Nanobody design against a stress responsive alpha-beta barrel domain-containing protein

Sequence of the bacterial target: MTTHIVLWKLADPAKKAEQAAEMKRRLENLVGQVPGLVSAKVAQGFNGYDVALVSTHESREALALYQEHPAHVAVKQYVHTVVSDRASCDFDAE

Starting nanobody, numbered sequentially along the chain: EVQLLESGGGEVQPGGSLRLSCAASGFTSSSFMMSWYRQAPGKQREWVSTISESGTTVYAESVKGRFTISRDNAKNTLYLQMSSLRAEDTAVYYCATAVLIRLPSGRPIVIEYWGQGTLVTVKP

Predicted starting complex, target first:
């Protein structure tokens, strides 16, 4: 089990709530479409960063497949139109 | 058009082996991620294994070490070699792929293709 955490800043503060909601819808919908994606939760942040994703994957290899999967690629195209900054941290369950 | 057809299912004793096949037509399957899924009666469909374009293989934890995904590019066919079969492996097995296409607007959409499935029964 591998956890994937991503934090984003949104480029347009006036659209924060609507864009965070759309990111949540698209990213969480990947559960059941992407092999080895176990869970995904997206939430709007209130300090530092604007949106957070926490996802869990069967393995590091499943996380690598997630990065390449066509459904995730389509979601990334939307995300890239609305974000201005990204940070991430991945770790294994102990 | 794009079609996926599974075969090779049947009844087997615990500890037995089977090889499933998924014949692809209408596309070159080695250019896409190809996956096996399964669904037992009354349960949600679960992922089993995936092979990427580059040949990288990934397995669900429940089948790791017992199942092997592979493909024969000359035959445009995906395989699942199953061994050490258990009662909990009883399910309909499906092969599937997802394809990204772009609309004239440039908007990406994802199309999923699924086979009709092949039944594997592991006798108690």
């Amino acid at each position: 089990m591998t956890t994937h955490i991503v934090l984003w800043k949104l480029a347009d503060p006036a659209k924060k709530a609507e864009q965070a909601a759309e990111m949540k819808r698209r990213l969480e919908n990947l559960v059941g479409q992407v092999p080895g994606l176990v869970s995904a939760k997206v939430a709007q942040g209130f300090n530092g960063y604007d949106v957070a994703l926490v996802s869990t994957h069967e393995s590091r290899e499943a996380l690598a497949l997630y990065q390449e999967h066509p459904a995730h690629v389509a979601v990334k195209q939307y995300v890239h139109t609305v974000v201005s900054d990204r940070a991430s941290c991945d770790f294994d369950a102990e | 058009e794009v079609q996926l057809l599974e075969s090779g299912g049947g009844e087997v004793q615990p500890g037995g082996s089977l090889r499933l096949s998924c014949a692809a037509s209408g596309f070159t399957s080695s250019s896409f991620m190809m996956s096996w899924y399964r669904q037992a009666p009354g349960k949600q469909r679960e992922w089993v294994s995936t092979i990427s374009e580059s040949g990288t293989t990934v397995y669900a934890e429940s089948v790791k070490g017992r199942f092997t995904i592979s493909r024969d590019n000359a035959k445009n066919t995906l395989y699942l070699q199953m061994s050490s079969l258990r009662a909990e492996d009883t399910a309909v097995y499906y092969c599937a792929t997802a394809v990204l296409i772009r609309l004239p607007s440039g908007r990406p959409i994802v199309i999923e293709y699924w086979g009709q499935g092949t039944l594997v029964t592991v006798k108690p």

Nothing here is measured in a lab; every structure and outcome is a computed prediction.

1. How would Thr50Lys + Pro108Gln change the starting nanobody's engagement with the target? Result: Predicted engagement weakens greatly. In the starting binder, Thr50 in CDR2 rests against target Leu65, and Pro108 in CDR3 against target Ala74 and Gln77. The variant cannot be placed reliably. A long, charged lysine may sit poorly beside leucine, and losing proline may loosen the loop. The starting nanobody remains the working design.

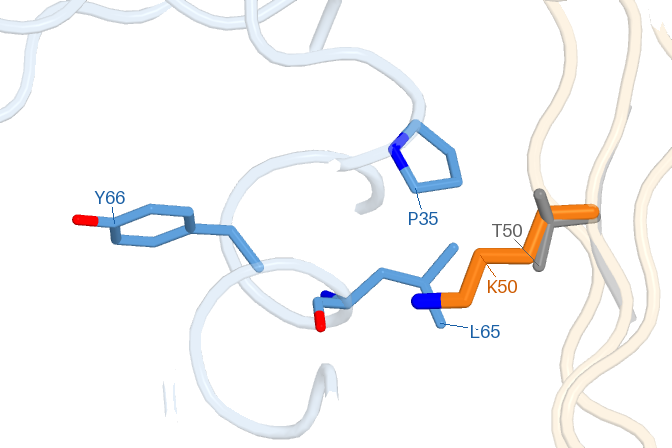
Thr50Lys laid onto the earlier pose near target Pro35, Leu65 and Tyr66, with the old side chain gray, the new one orange and target residues blue. These views use one predicted model apiece and draw its polar contacts as dashes; a bond that most other predictions lack is treated as absent in the text.

2. Is Ser35Met + Val110Met bad news for binding? Result: Yes, predicted binding is far worse. Binder Ser35 only grazes target Pro35, while binder Val110 lies against target Pro70 and Ala71. Methionine is longer than either residue it replaces and may crowd these sites, but the variant has no dependable pose to show this. Neither change is kept.

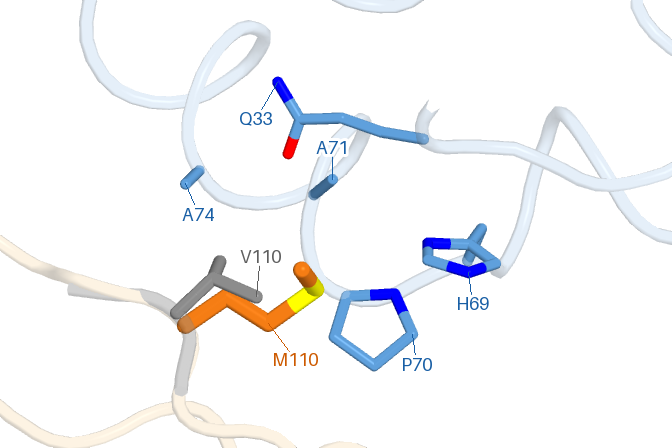
Val110Met near target His69, Pro70, Ala71 and Ala74.

3. Is Met33Glu + Ser35Tyr a gain, a loss or neutral for binding? Result: A large predicted loss. Met33 in the binder's CDR1 touches target Leu65, Glu68 and His69. A glutamate here could repel Glu68, and tyrosine may be too bulky for binder position 35. With the variant's placement uncertain, either could be responsible, and both are dropped.

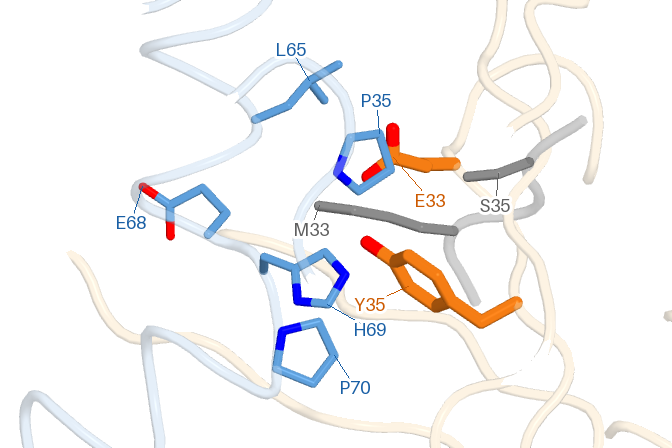
Met33Glu + Ser35Tyr near target Pro35, Leu65, Glu68 and His69.

4. Is Met33His + Ala98Ser an improvement over the working design? Result: No, it is predicted to be a large step backward. Histidine puts a rigid, polar ring where flexible methionine meets target Leu65, Glu68 and His69. Serine adds a hydroxyl where binder Ala98 skims target His69 and Pro70. No convincing complex emerges, perhaps because these positions suit nonpolar side chains, and the pair is discarded.

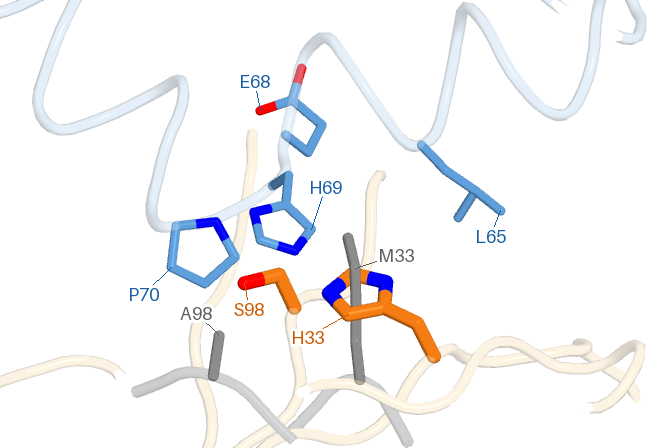
Met33His + Ala98Ser beside target Leu65, Glu68, His69 and Pro70.

5. Would Val58Ser + Arg102Ile + Ile111Val bind better or worse than the working design? Result: Far worse, by prediction. Binder Val58 sits against target Glu61, Ala62 and Leu65, binder Arg102 hydrogen-bonds to target Gln77, and binder Ile111 makes no lasting contact. Serine offers less nonpolar surface, and isoleucine's side chain cannot hydrogen-bond. Either may explain why the variant finds no settled position. None of the changes is kept.

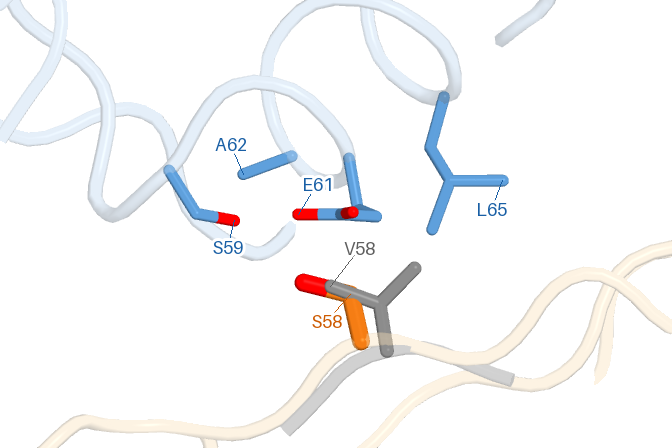
Val58Ser near target Ser59, Glu61, Ala62 and Leu65.

6. How would Gly106Gln + Val110Ile change engagement with the target? Result: It weakens predicted engagement. Binder Gly106 has no consistent contact at this stage, but glycine may allow a CDR3 turn that glutamine resists. Isoleucine adds bulk where binder Val110 meets target Pro70 and Ala71. The modelled complex is too uncertain to test either idea, and the working design stands.

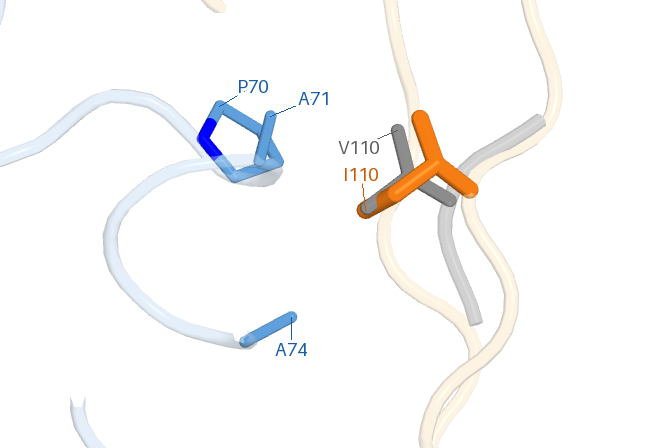
Val110Ile beside target Pro70, Ala71 and Ala74.

7. Is Glu53Ser + Thr56Ile + Val58Leu bad news for binding? Result: No, it is good news: predicted binding improves. Binder positions 53 and 56 previously make no lasting contact. Now Ser53 hydrogen-bonds to target Glu68, as do its neighbours Ser52 and Ser54, and Ile56 lies against target Glu61 and Ala64. Leu58 keeps target Ala62 and Leu65 and trades Glu61 for Pro35. Binder Trp47 loses target Gly36 and Glu58, and binder Val110 loses target Ala71. Removing a negative charge plausibly lets CDR2 approach Glu68 while larger aliphatic groups improve packing, though no change is isolated. All three enter the working design.

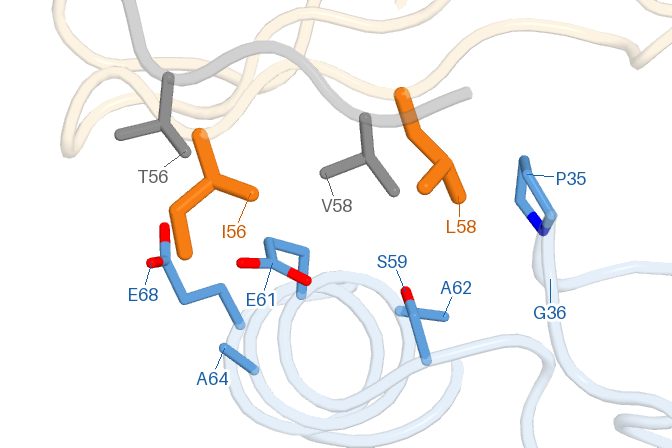
Val58Leu + Thr56Ile near target Pro35, Glu61, Ala62, Ala64 and Glu68.

8. Is Ser52Lys + Arg102Gln a gain, a loss or neutral for binding? Result: A large predicted loss. Both changes replace hydrogen-bonding residues: Ser52 pairs with target Glu68, and Arg102 with target Gln77. Lysine complements glutamate in charge, but may be too long for a site that serine already reaches. The variant has no trustworthy pose and is set aside.

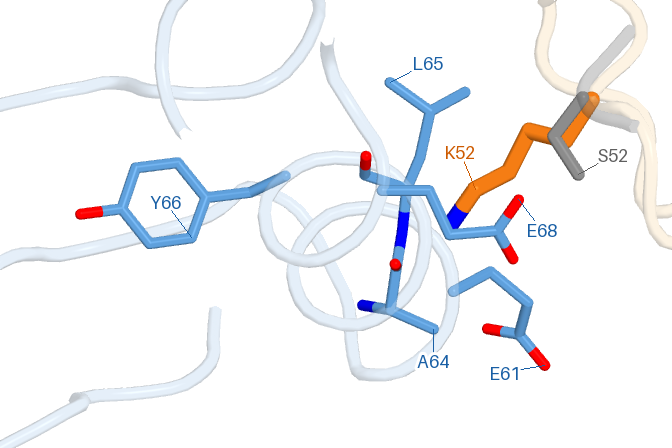
Ser52Lys laid onto the earlier pose near target Glu61, Ala64, Leu65 and Glu68.

9. Is Leu58Val + Arg102Glu an improvement over the working design? Result: No, predicted binding steps backward. Valine regains target Glu61 but gives up Pro35, and binder Glu102 loses the hydrogen bond to target Gln77. Binder Ser52 and Ser53 also lose their bonds to target Glu68, and binder Ile56 leaves target Ala64. Restored contacts from binder Trp47 and Val110 apparently do not compensate, so Leu58 and Arg102 stay.

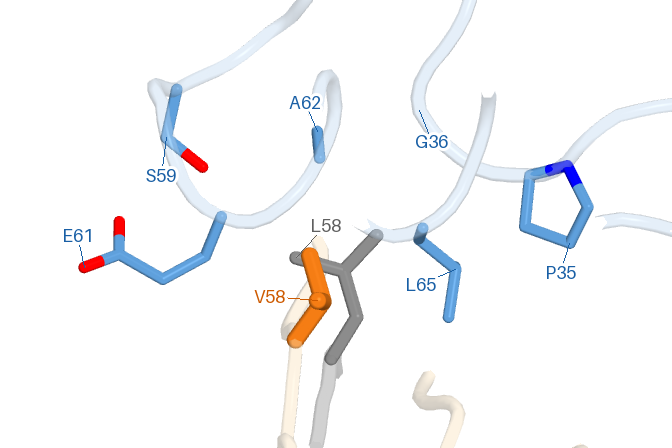
Leu58Val near target Pro35, Glu61, Ala62 and Leu65.

10. Would Met33Trp + Arg102Tyr bind better or worse than the working design? Result: Worse, according to the prediction. Tryptophan keeps target Leu65 and His69 and adds Pro35 and Pro70, but leaves Glu68. Tyrosine both hydrogen-bonds to target Gln77 and leans on it, while binder Ala98 gains target Pro70. These contacts do not explain the decline, and they show that touching more of the target need not help. Neither change is kept.

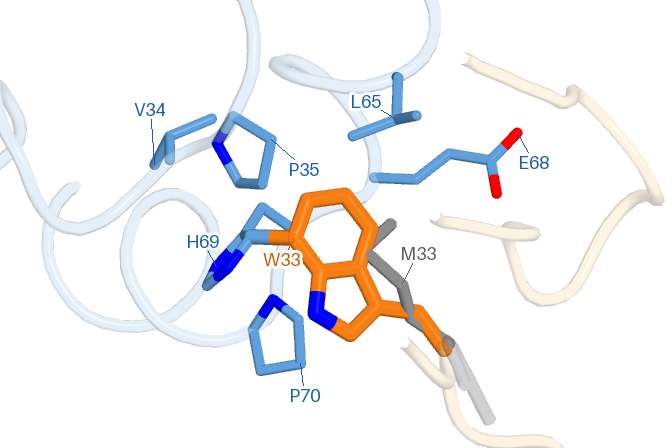
Met33Trp among target Pro35, Leu65, Glu68, His69 and Pro70.

11. How would Ile56Pro + Pro108Ile change engagement with the target? Result: Modelled engagement weakens. Binder Pro56 keeps target Glu61 but loses Ala64, while binder Ile108 adds a backbone hydrogen bond to target Gln77. Target Glu68 exchanges its bonds with binder Ser52 and Ser54 for backbone bonds with Met33 and Ser53, and binder Leu100 leaves target Ala74. Proline may reshape CDR2 unfavorably, though the CDR3 change could also contribute. Both are dropped.

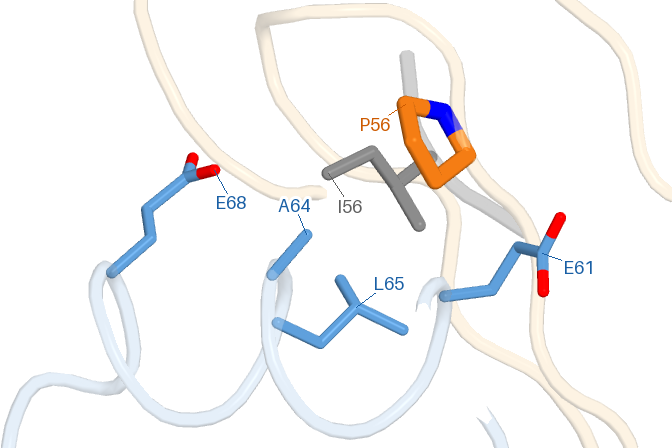
Ile56Pro beside target Glu61, Ala64, Leu65 and Glu68.

12. Is Met33Trp + Ser52Asn bad news for binding? Result: Yes, predicted binding falls sharply. Binder Met33 and Ser52 both contact target Glu68, and enlarging them together leaves no reliable complex. Design 10 also carries Trp33 and suffers less, which suggests that asparagine adds a penalty, although those designs also differ at binder position 102. The working design is unchanged.

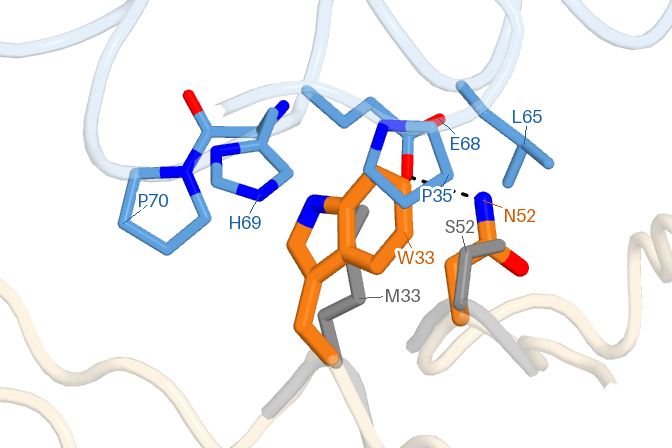
Met33Trp + Ser52Asn near target Pro35, Leu65, Glu68 and His69.

13. Is Phe32Tyr + Met33Val a gain, a loss or neutral for binding? Result: A predicted gain. Valine keeps target His69, gives up Leu65 and Glu68, and adds Pro70. Tyrosine brushes target Pro70, where phenylalanine has no regular contact. Binder Ser52 and Ile56 now press against target Glu68, with Ile56 leaving target Glu61. The shorter valine may give CDR2 room to settle, but tyrosine's share cannot be separated. Both changes join the working design.

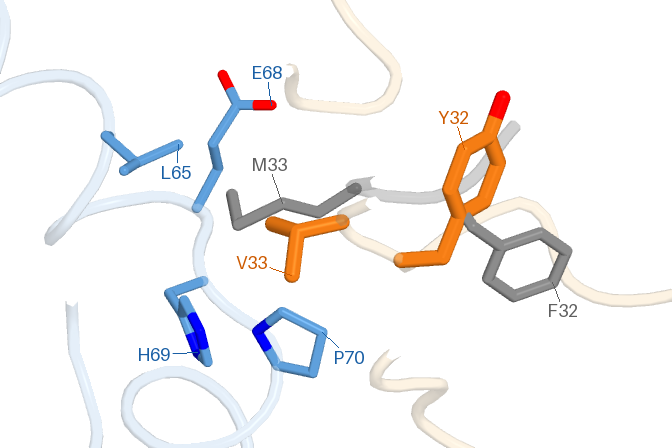
Met33Val + Phe32Tyr beside target Leu65, Glu68, His69 and Pro70.

14. Is Thr57Ile + Leu100Phe an improvement over the working design? Result: No, predicted binding is far worse. Binder position 57 makes no lasting contact either way, while phenylalanine keeps target Ala74 and adds Gln77. In CDR2, Ser52 and Ile56 lose their packing against target Glu68, and Leu58 loses target Pro35, although Thr50 gains Pro35 and Ile56 regains target Glu61. The binder may shift to fit the ring, but the contacts hardly explain so large a drop. Neither change is kept.

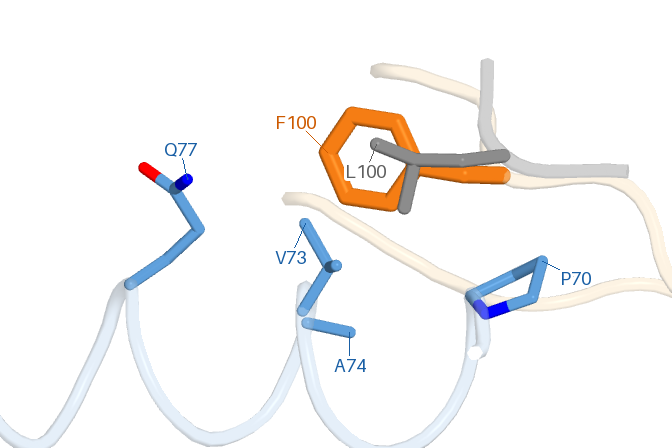
Leu100Phe near target Pro70, Val73, Ala74 and Gln77.

15. Would Leu58Ser + Val99Ile + Arg102Ile bind better or worse than the working design? Result: It is expected to bind worse. Serine retains target Glu61 and Leu65 but loses Pro35 and Ala62. Binder Ile102 merely grazes target Gln77, without arginine's hydrogen bond, and binder position 99 skims target Pro70 as before. Among other shifts, binder Leu100 moves from target Ala74 to Val73. The losses at positions 58 and 102 are the likelier causes, and all three changes are dropped.

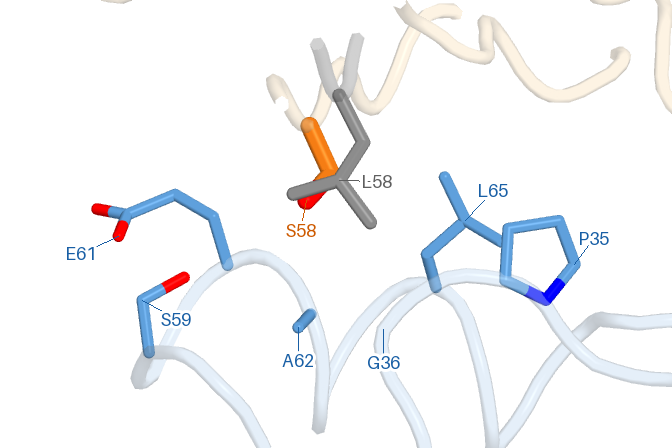
Leu58Ser near target Pro35, Glu61, Ala62 and Leu65.

16. How would Ser31Asp + Ala98Val change engagement with the target? Result: Predicted engagement stays about the same. Valine turns alanine's light touch on target His69 and Pro70 into firmer packing, and binder Leu100 and Val110 gain target Val73 and Ala71, respectively. Aspartate still brushes target Pro70 but no longer Glu68. The added packing may be worth little, or repulsion from Glu68 may offset it. The pair is not carried forward.

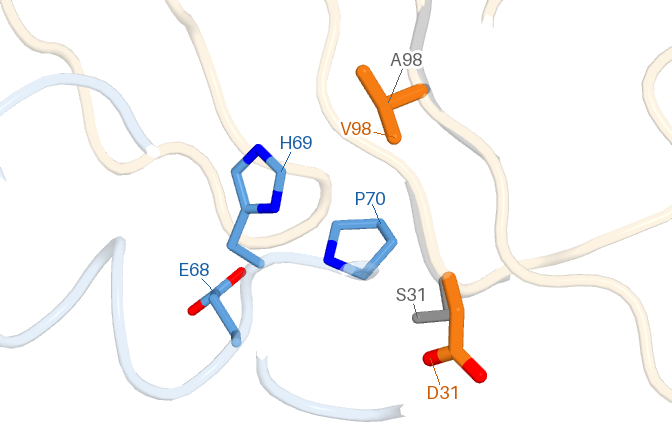
Ala98Val + Ser31Asp beside target Glu68, His69 and Pro70.

17. Is Ser52Tyr + Ser54His + Leu58Ile bad news for binding? Result: Yes, computed binding is far worse. Rings replace two small binder serines that hydrogen-bond to target Glu68, probably crowding it. Isoleucine also branches closer to the backbone than Leu58, which spans target Pro35, Glu61, Ala62 and Leu65. The variant's position is unresolved, so the effects cannot be untangled, and the working design stands.

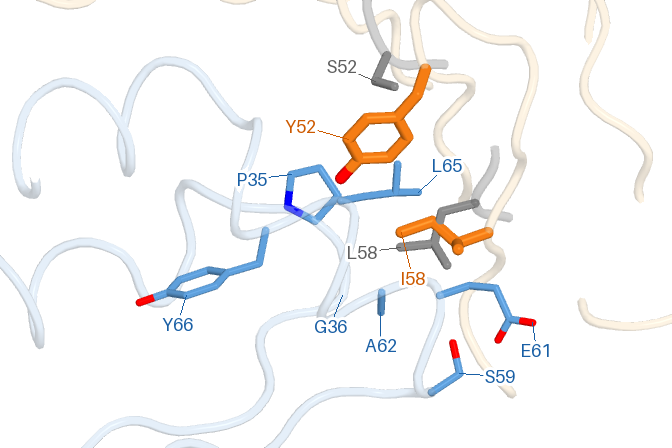
Leu58Ile + Ser52Tyr near target Pro35, Glu61, Ala62, Leu65 and Tyr66.

18. Is Tyr32Leu + Arg107Glu a gain, a loss or neutral for binding? Result: A predicted loss. Binder Tyr32 and Arg107 make only glancing contact with target Pro70 and Gln77, respectively, and their replacements lose even that. Binder Val110 gains target Ala71. Such small differences do not clearly explain the outcome; loop shape or the charge reversal may matter. Both changes are discarded.

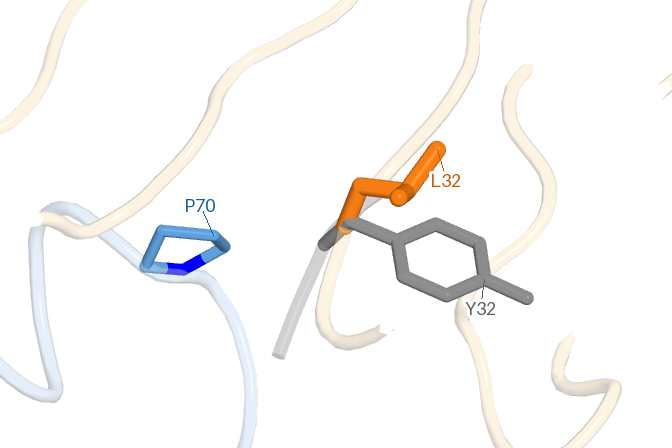
Tyr32Leu near target Pro70.

19. Is Ser52Asn + Ser54His an improvement over the working design? Result: No, it is a large predicted step backward. Both new residues still hydrogen-bond to target Glu68, but binder position 54 loses its backbone bond, and Asn52 packs against target Leu65 instead of Glu68. Binder Ile56 and Leu58 lose target Glu68 and Glu61, respectively, while binder Val110 gains target Ala71. Larger polar groups seem to preserve hydrogen bonding at the expense of close fit. The serines stay.

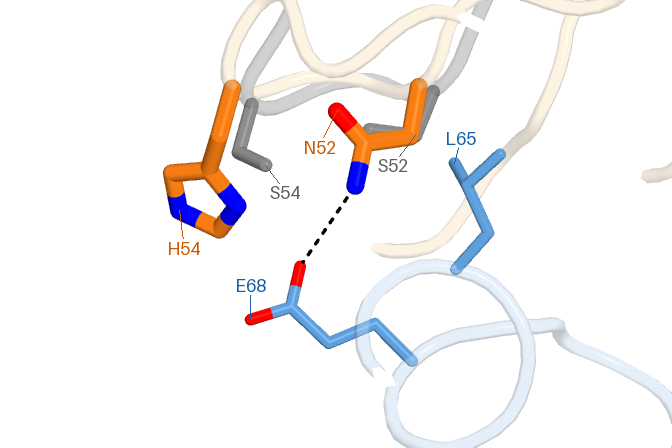
Ser52Asn + Ser54His beside target Leu65 and Glu68.

The best design overall is design 13, which carries Phe32Tyr + Met33Val + Glu53Ser + Thr56Ile + Val58Leu. It is predicted to bind far better than the start, with a confidently modelled interface.

Final sequence: EVQLLESGGGEVQPGGSLRLSCAASGFTSSSYVMSWYRQAPGKQREWVSTISSSGITLYAESVKGRFTISRDNAKNTLYLQMSSLRAEDTAVYYCATAVLIRLPSGRPIVIEYWGQGTLVTVKP

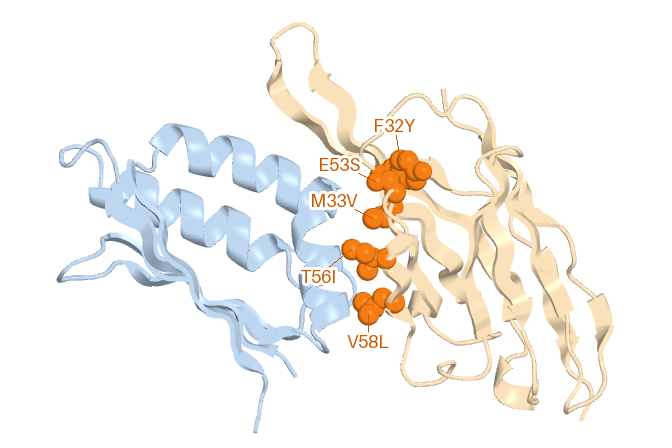
The whole final complex, with the target pale blue, the binder pale orange and side chains that differ from the start as orange spheres.

What does this target want from a binder? Because every design combines changes, preferences at single positions are inferences. The predictions favor small hydrogen-bond donors around target Glu68, supplied by binder Ser52 and Ser54, with an uncharged serine between them. They also favor aliphatic packing nearby: binder Ile56 on target Ala64, Leu65 and Glu68, binder Leu58 on target Pro35, Glu61, Ala62 and Leu65, and compact binder Val33, alongside Tyr32, on target His69 and Pro70. Binder Trp47 and Thr50 add contacts with target Pro35 and Leu65, respectively.

In CDR3, the predictions favor keeping the starting residues. Nonpolar Leu100, Pro108 and Val110 cover target Pro70, Ala74 and Gln77 between them, while Arg102 hydrogen-bonds to Gln77 and Gly106 adds a backbone bond to it. The binder changes to avoid are those that accompany weaker predicted binding: larger residues at 52 and 54, acidic or aromatic ones at 33, proline at 56, shorter ones at 58, phenylalanine at 100, added bulk at 35, 50 or 110, and replacement of Arg102 or Pro108.